The target is the methanogenic corrinoid protein MtbC1.

Target sequence: MTKEKMLKEIAENLVEMEPENVVKLCNEALNLGILPEEIIDNGLIAGMDEVGKLYEEEEYFVPEVLICADALYAGLDVVKPHITTEDATKPIKVVIGVVQGDTHDIGKIL

Starting nanobody, numbered sequentially along the chain: DVQLVESGGGLVQPGGSLRLSCAASESISGIRSLAWYRQGPGEQRELVAVITSGGRTRYADSVKGRFTISRDNAKNMVYLLMSNLRPEDTAVYYCNRGSRLPWGQGTQVTVSS

In silico complex, binder last:
Amino acid sequence: MTKEKMLKEIAENLVEMEPENVVKLCNEALNLGILPEEIIDNGLIAGMDEVGKLYEEEEYFVPEVLICADALYAGLDVVKPHITTEDATKPIKVVIGVVQGDTHDIGKIL
Amino acid sequence: DVQLVESGGGLVQPGGSLRLSCAASESISGIRSLAWYRQGPGEQRELVAVITSGGRTRYADSVKGRFTISRDNAKNMVYLLMSNLRPEDTAVYYCNRGSRLPWGQGTQVTVSS
């Protein structure tokens, strides 16, 4: 499986609310030597950007977005231990602004 | 548009159980997510539980381990099994497709001795 296909599948499974598949694919991507930063930026965050579009288009609502965020955090838990110290401080800060599970804070999800 | 009708509420003592039902007017098999919400006295409506078409569930922290959401696509039903009920669970309970549909009348749950 190519790097591009692996990253696309991570994003697609995040969008489809499949946290276990996201975890599995993140582990497979690490085993193939794909950089943690690429998994985060081009897999996990790319998927979450698509979720944001679906929310703006009223195809997804808060319940779907929260489950997608669960998948995001599940994937981050797999990938974060493999990041160098400098990389760990930059991309993860952007993502950590995610919703606390309260419907009143919908803007924090995106 | 699918219509969702809540039922099964009532008066129950603390520690008791109830099962709420949500009947859909159409097939729910293609509906990506279905959810239960509740609104207590003087409070805003809050999300309680979600179930996806794939069967994944998510719960508010206040109900984890006590409430179970389920769906029966063949019967077009969504359920909320509530156990170990507490006075703070007193609310009108609503089901919805995310929050896309107009809110129904809901079903009142009152937990009191």

All structures and binding effects described here were computed rather than measured.

The first design made the swaps T52->D and R56->Q in the nanobody's CDR2. We'd expect this variant to bind more weakly than the starting sequence, which remained the current lead. T52 had rested against the target's M17, while R56 had formed salt bridges with its E18 and E20. The variant could not be placed reliably, but trading a positive charge for a negative one near these glutamates was plausibly unfavorable.

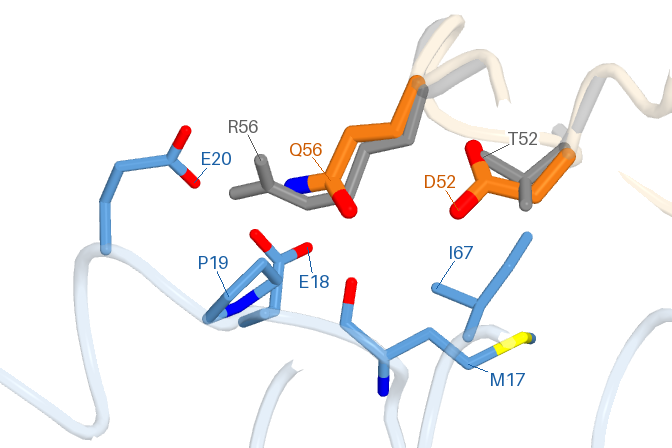
T52->D and R56->Q on the earlier pose near target M17, E18 and E20, with old side chains gray, new ones orange and target residues blue. Each close-up shows one of several predicted models, with close polar atoms joined by dashes; the description keeps to bonds found in a majority of the models.

The nanobody with V50->R and R58->Q, both in CDR2, was a weaker predicted hit than the current lead. V50 had sat against the target's nonpolar P63 and I67, and R58 had paired with its D70. No dependable pose emerged. Crowding a greasy patch with arginine and giving up a salt bridge could each have hurt.

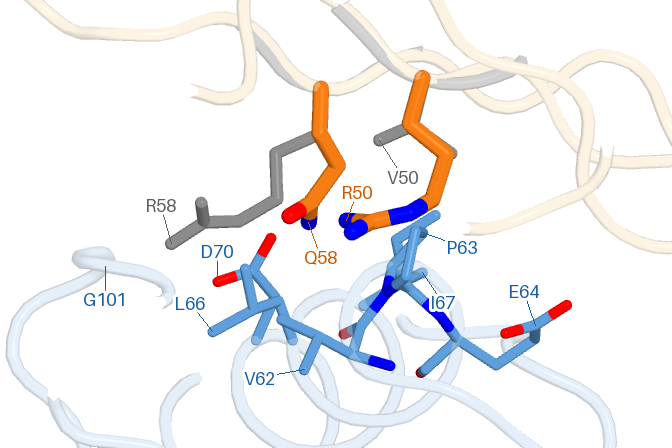
V50->R and R58->Q on the earlier pose, near target P63, I67 and D70.

According to the structural model, A35->L in CDR1 with S99->R in CDR3 decreased binding. The small original residues had only grazed the target's P63 and F61, respectively. Larger ones may not have fitted, although the pose was too uncertain to tell.

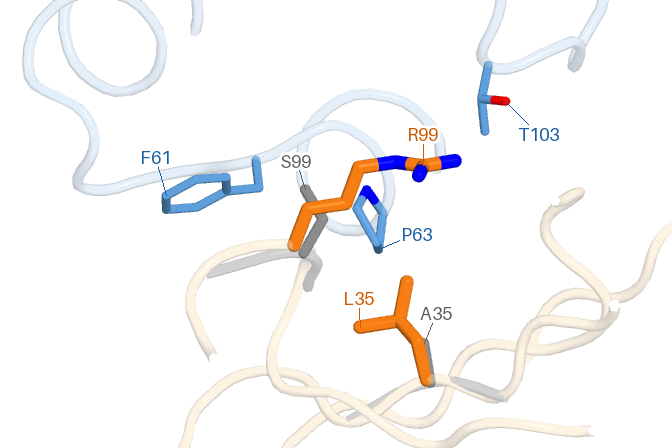
A35->L and S99->R on the earlier pose, near target F61 and P63.

For the variant with R56->Y in CDR2 and R100->G in CDR3, we'd expect stronger binding, and it became the current lead. Tyrosine gave up arginine's salt bridges, but lay against the target's P19, I67 and D70 and hydrogen-bonded to D70. The nanobody's T52 also reached target I67. Since glycine lost most of R100's contact with target F61, the ring's broad nonpolar face seemed the likelier source of the gain.

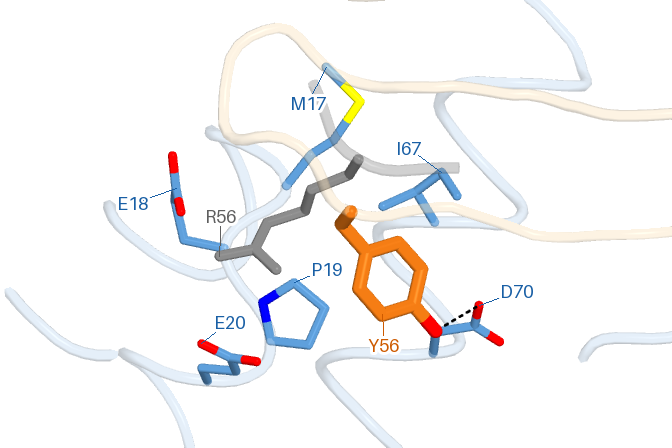
R56->Y among target E18, P19, E20, I67 and D70.

A design carrying Y56->R and R58->H was a far weaker predicted hit than the current lead. The pose shifted, and R56 recovered its salt bridges to the target's E18 and E20. H58 hydrogen-bonded to target D70, but lacked arginine's salt bridge there, and neither position now touched target I67. The restored charge pairs apparently could not make up for these losses.

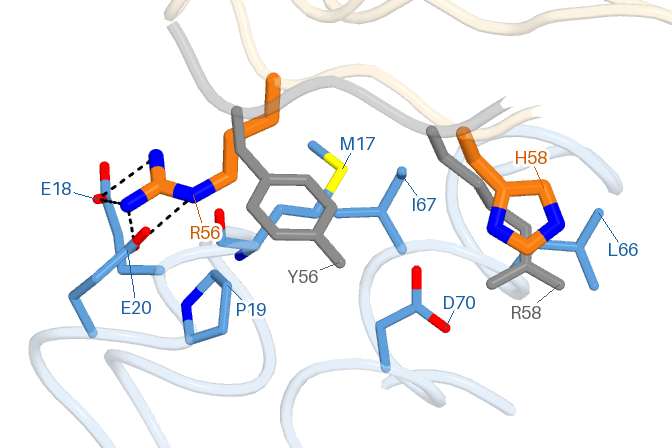
Y56->R and R58->H near target E18, E20, I67 and D70.

In the model, R32->I in CDR1 with S99->W in CDR3 sharply decreased binding. I32 touched the target's M17, Y60 and E64, where arginine had touched only M17, but W99 lost serine's contact with target F61. The nanobody shifted, and its S33 no longer hydrogen-bonded to target E64. A local gain in packing seemed to have come at the expense of the wider fit.

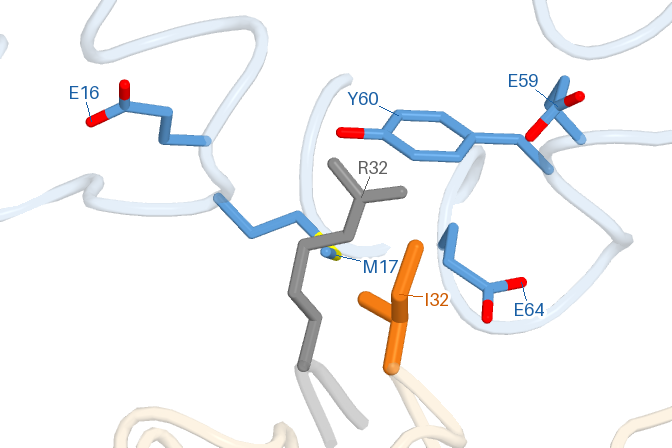
R32->I near target M17, Y60 and E64.

With R58->Y and S99->T, we'd expect weaker binding than the current lead's. T99 met the target's F61 as serine had. Y58 still lay against target L66 and I67, but the salt bridge to D70 vanished, as did the nanobody's Y56 packing on that aspartate. This suggested that position 58 needed charge as well as bulk.

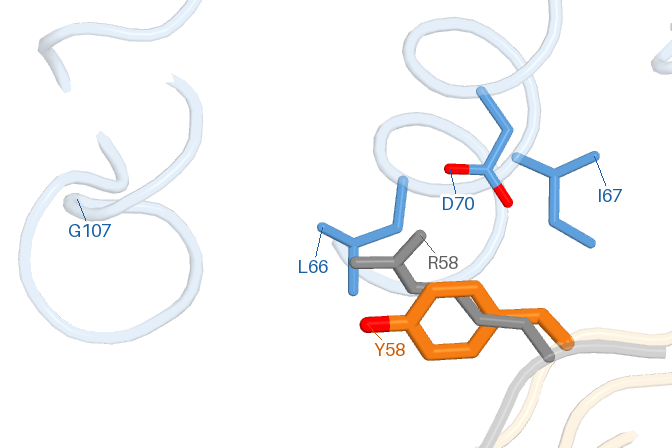
R58->Y near target L66, I67 and D70.

The nanobody with S33->G in CDR1 and Y56->F was a weaker predicted hit. G33 still hydrogen-bonded to the target's E64, through its backbone, but the pose moved and F56 made no lasting contact. Tyrosine's hydroxyl, bonded to target D70, may have helped seat the ring, though glycine's flexibility could also have caused the shift.

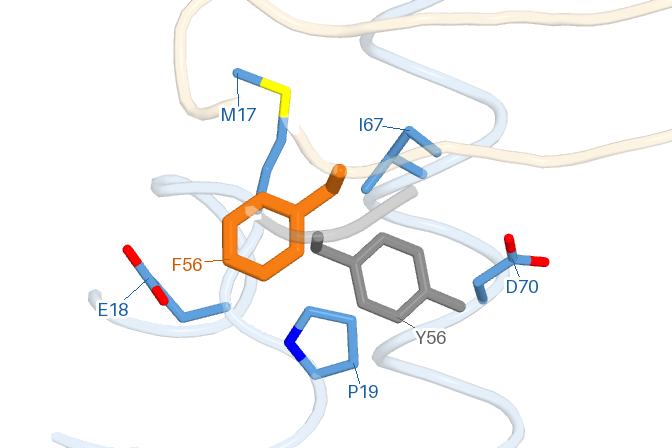
Y56->F near target P19, I67 and D70.

According to the model, R32->W with R58->D greatly decreased binding. The arginines had contacted the target's M17 and D70, respectively, and the variant had no trustworthy pose. An aspartate facing D70 would probably turn attraction into repulsion, while tryptophan's share of the loss was unclear.

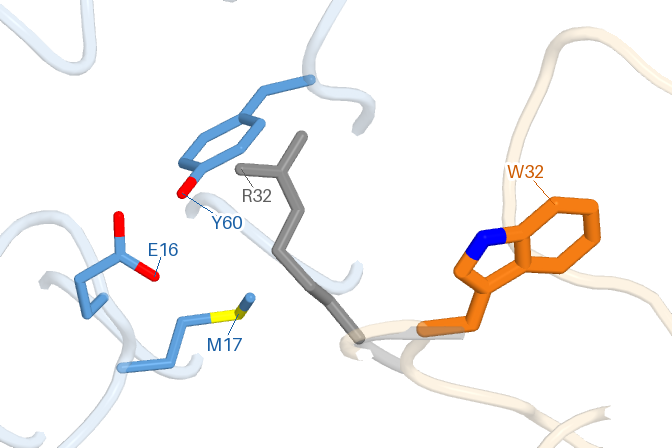
R32->W on the earlier pose, near target E16, M17 and Y60.

For the S33->A and S99->E variant, we'd expect stronger binding, and it became the current lead. Alanine traded serine's hydrogen bond to the target's E64 for packing against M17 and E64, and the nanobody's A35 settled onto target P63. E99 kept the contact with target F61. A snugger CDR1 was a possible explanation, though neither swap was tested alone.

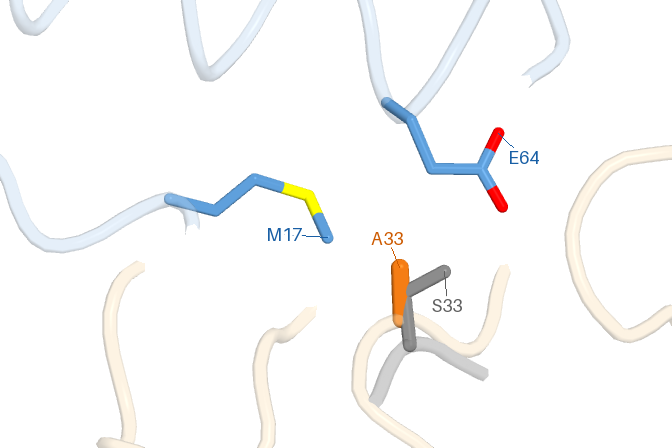
S33->A beside target M17 and E64.

Adding G100->Q and L101->F in CDR3 gave a stronger predicted hit, which took over as the current lead. G100 had only brushed the target's F61, and L101 had made no stable contact. Both replacements packed against that ring, a natural partner for another aromatic. Meanwhile, the nanobody's R32 left target M17 for a salt bridge and a backbone hydrogen bond with target E59, so the gain may have involved both loops.

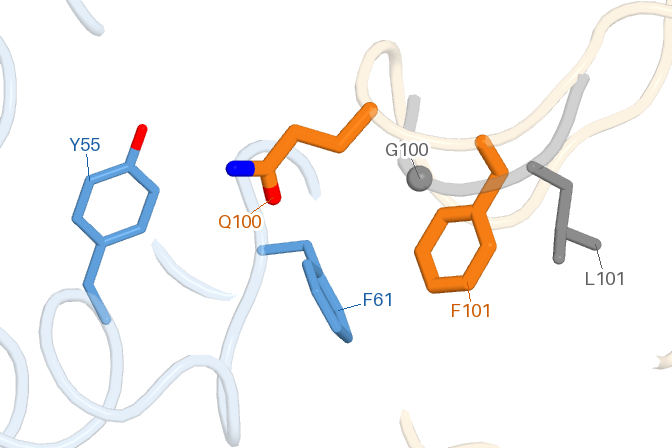
G100->Q and L101->F near target Y55 and F61, with the old nanobody laid onto the new pose.

The model indicated that R32->F with Y56->G greatly decreased binding. F32 packed against the target's M17, Y60 and E64 but could not reproduce arginine's bonds to E59. G56, with no side chain, lost the contacts with target P19 and I67. Two likely anchors had gone at once.

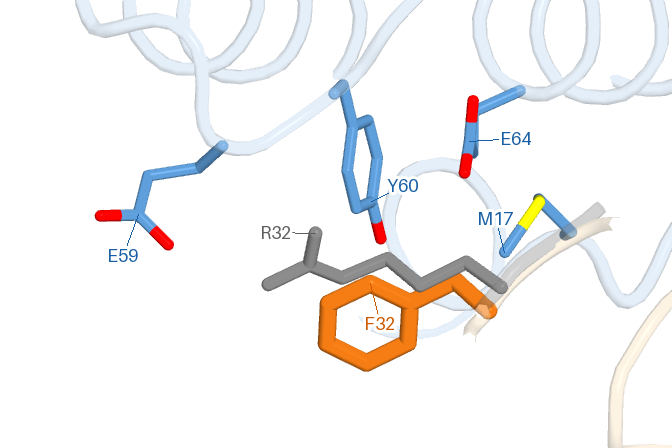
R32->F near target M17, E59, Y60 and E64.

For A35->D with F101->I, we'd expect far weaker binding than the current lead's. D35 pressed on the target's P63, which alanine had only skimmed, placing a charge against a nonpolar ring that could not compensate it. I101 failed to hold target F61, and the nanobody's R32 lost its bonds to target E59. Any of these could have contributed.

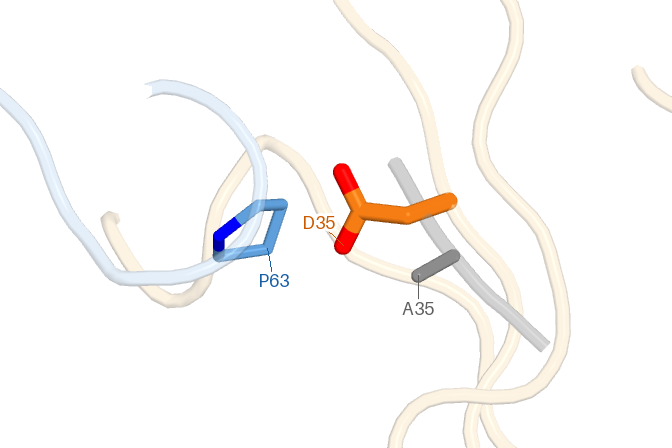
A35->D beside target P63.

The design with R97->L and E99->T, both in CDR3, was a weaker predicted hit. Leucine packed against the target's P63 and E64, which arginine had only brushed, and T99 lightly touched target F61, which E99 no longer held. However, the nanobody's R32 lost its salt bridge to target E59. That loss, or removing a positive charge near E64, may have outweighed the new packing.

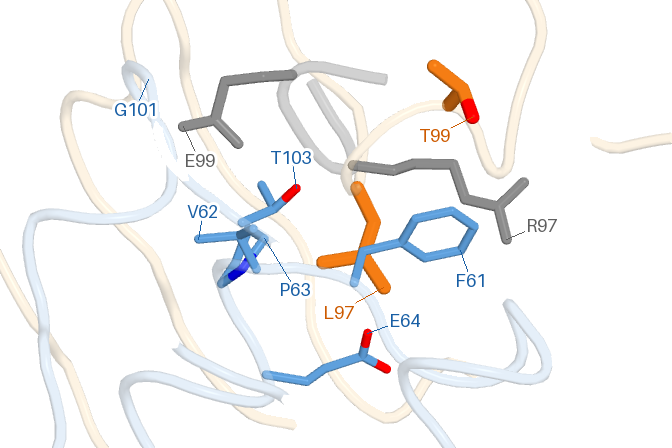
R97->L and E99->T near target F61, P63 and E64.

According to the model, T52->M in CDR2 with G98->M in CDR3 strongly decreased binding. T52 had fitted against the target's M17 and I67, and G98 had lain at the edge of its P63. No reliable complex was obtained, so crowding by the long methionines was only a guess.

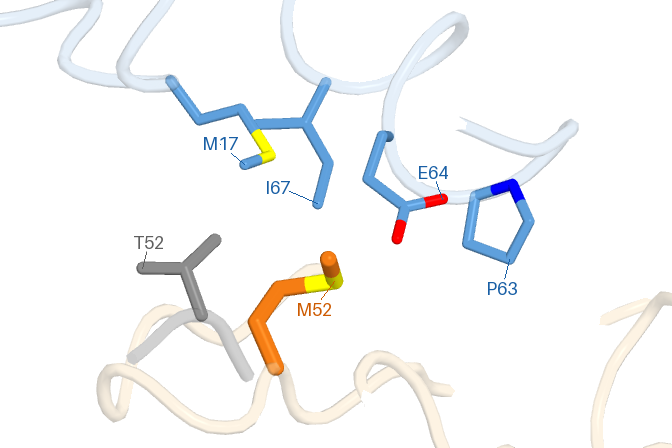
T52->M near target M17, P63, E64 and I67.

For the V50->A and Y56->D variant, we'd expect weaker binding. Alanine scarcely reached the target's P63 and I67, which valine had covered. D56 kept contact with target P19 but lost I67 and brought a negative charge close to E18. Thinner packing and repulsion probably both counted against it.

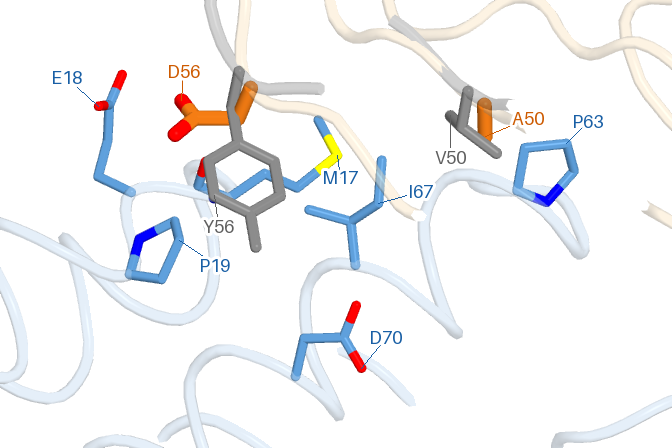
V50->A and Y56->D near target E18, P19, P63 and I67.

The nanobody with T52->D and G54->K, both in CDR2, was predicted to be a comparable hit, and the current lead stayed. D52 kept threonine's contact with the target's I67 but lost M17. Where glycine had hardly touched target E18, K54 formed a salt bridge to it and hydrogen-bonded to the backbone of target E16. These bonds may have offset a cost from the aspartate.

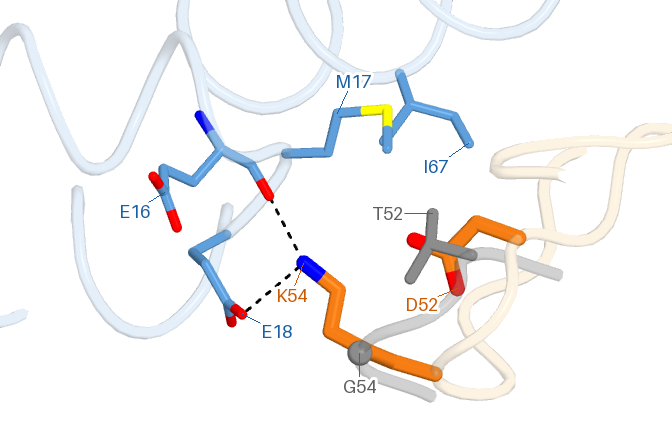
T52->D and G54->K near target E16, M17, E18 and I67.

In the model, R97->G with F101->H decreased binding. G97 kept only a faint touch on the target's E64, and the smaller, more polar H101 did not stay on target F61. The nanobody's R32 also left target E59 and Y60 for E16 and M17, suggesting again that changes in CDR3 could unsettle CDR1.

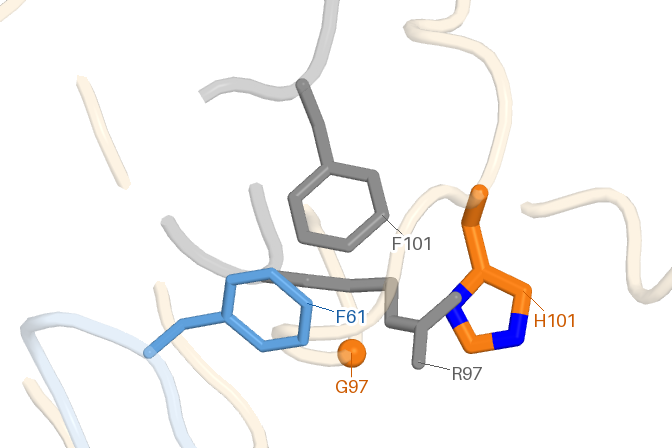
R97->G and F101->H near target F61.

The best design overall carried S33->A, R56->Y, S99->E, R100->Q (by way of glycine) and L101->F. It had a confidently modelled interface and was predicted to bind far more strongly than the starting nanobody.

Final sequence: DVQLVESGGGLVQPGGSLRLSCAASESISGIRALAWYRQGPGEQRELVAVITSGGYTRYADSVKGRFTISRDNAKNMVYLLMSNLRPEDTAVYYCNRGEQFPWGQGTQVTVSS

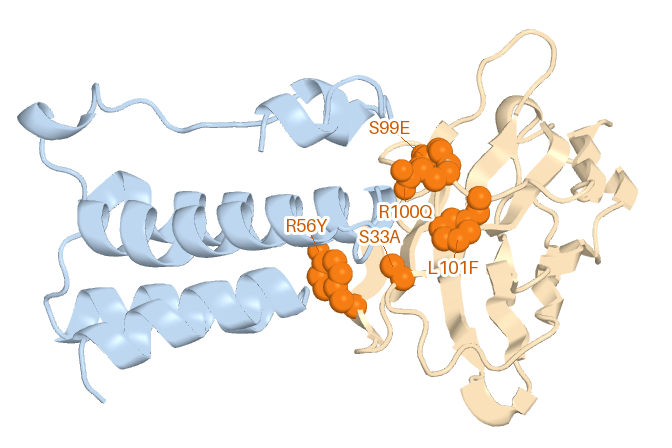
The final complex, with the target pale blue, the nanobody pale orange and side chains that differ from the start as orange spheres.

Because swaps always came in pairs, the preferences of single positions were inferences. The predictions favored a binder that covered the target's nonpolar P19, P63, L66 and I67 and met the surrounding acidic residues with well-placed arginines. In CDR2, that meant valine at 50, a compact threonine at 52, tyrosine at 56 against target P19 and I67, and arginine at 58 paired with target D70. In CDR1, it meant arginine at 32 reaching target E59 and a small alanine at 33 against target P63 and E64. In CDR3, glutamine at 100 and phenylalanine at 101 engaged target F61.

The predictions disfavored designs that replaced the binder's R32, R58 or R97, removed Y56 or F101, or added bulk at 35, 52, 98 or in the form of arginine or tryptophan at 99. They also argued against aspartate facing the target's E18 or D70, and against charged side chains pushed onto its P63.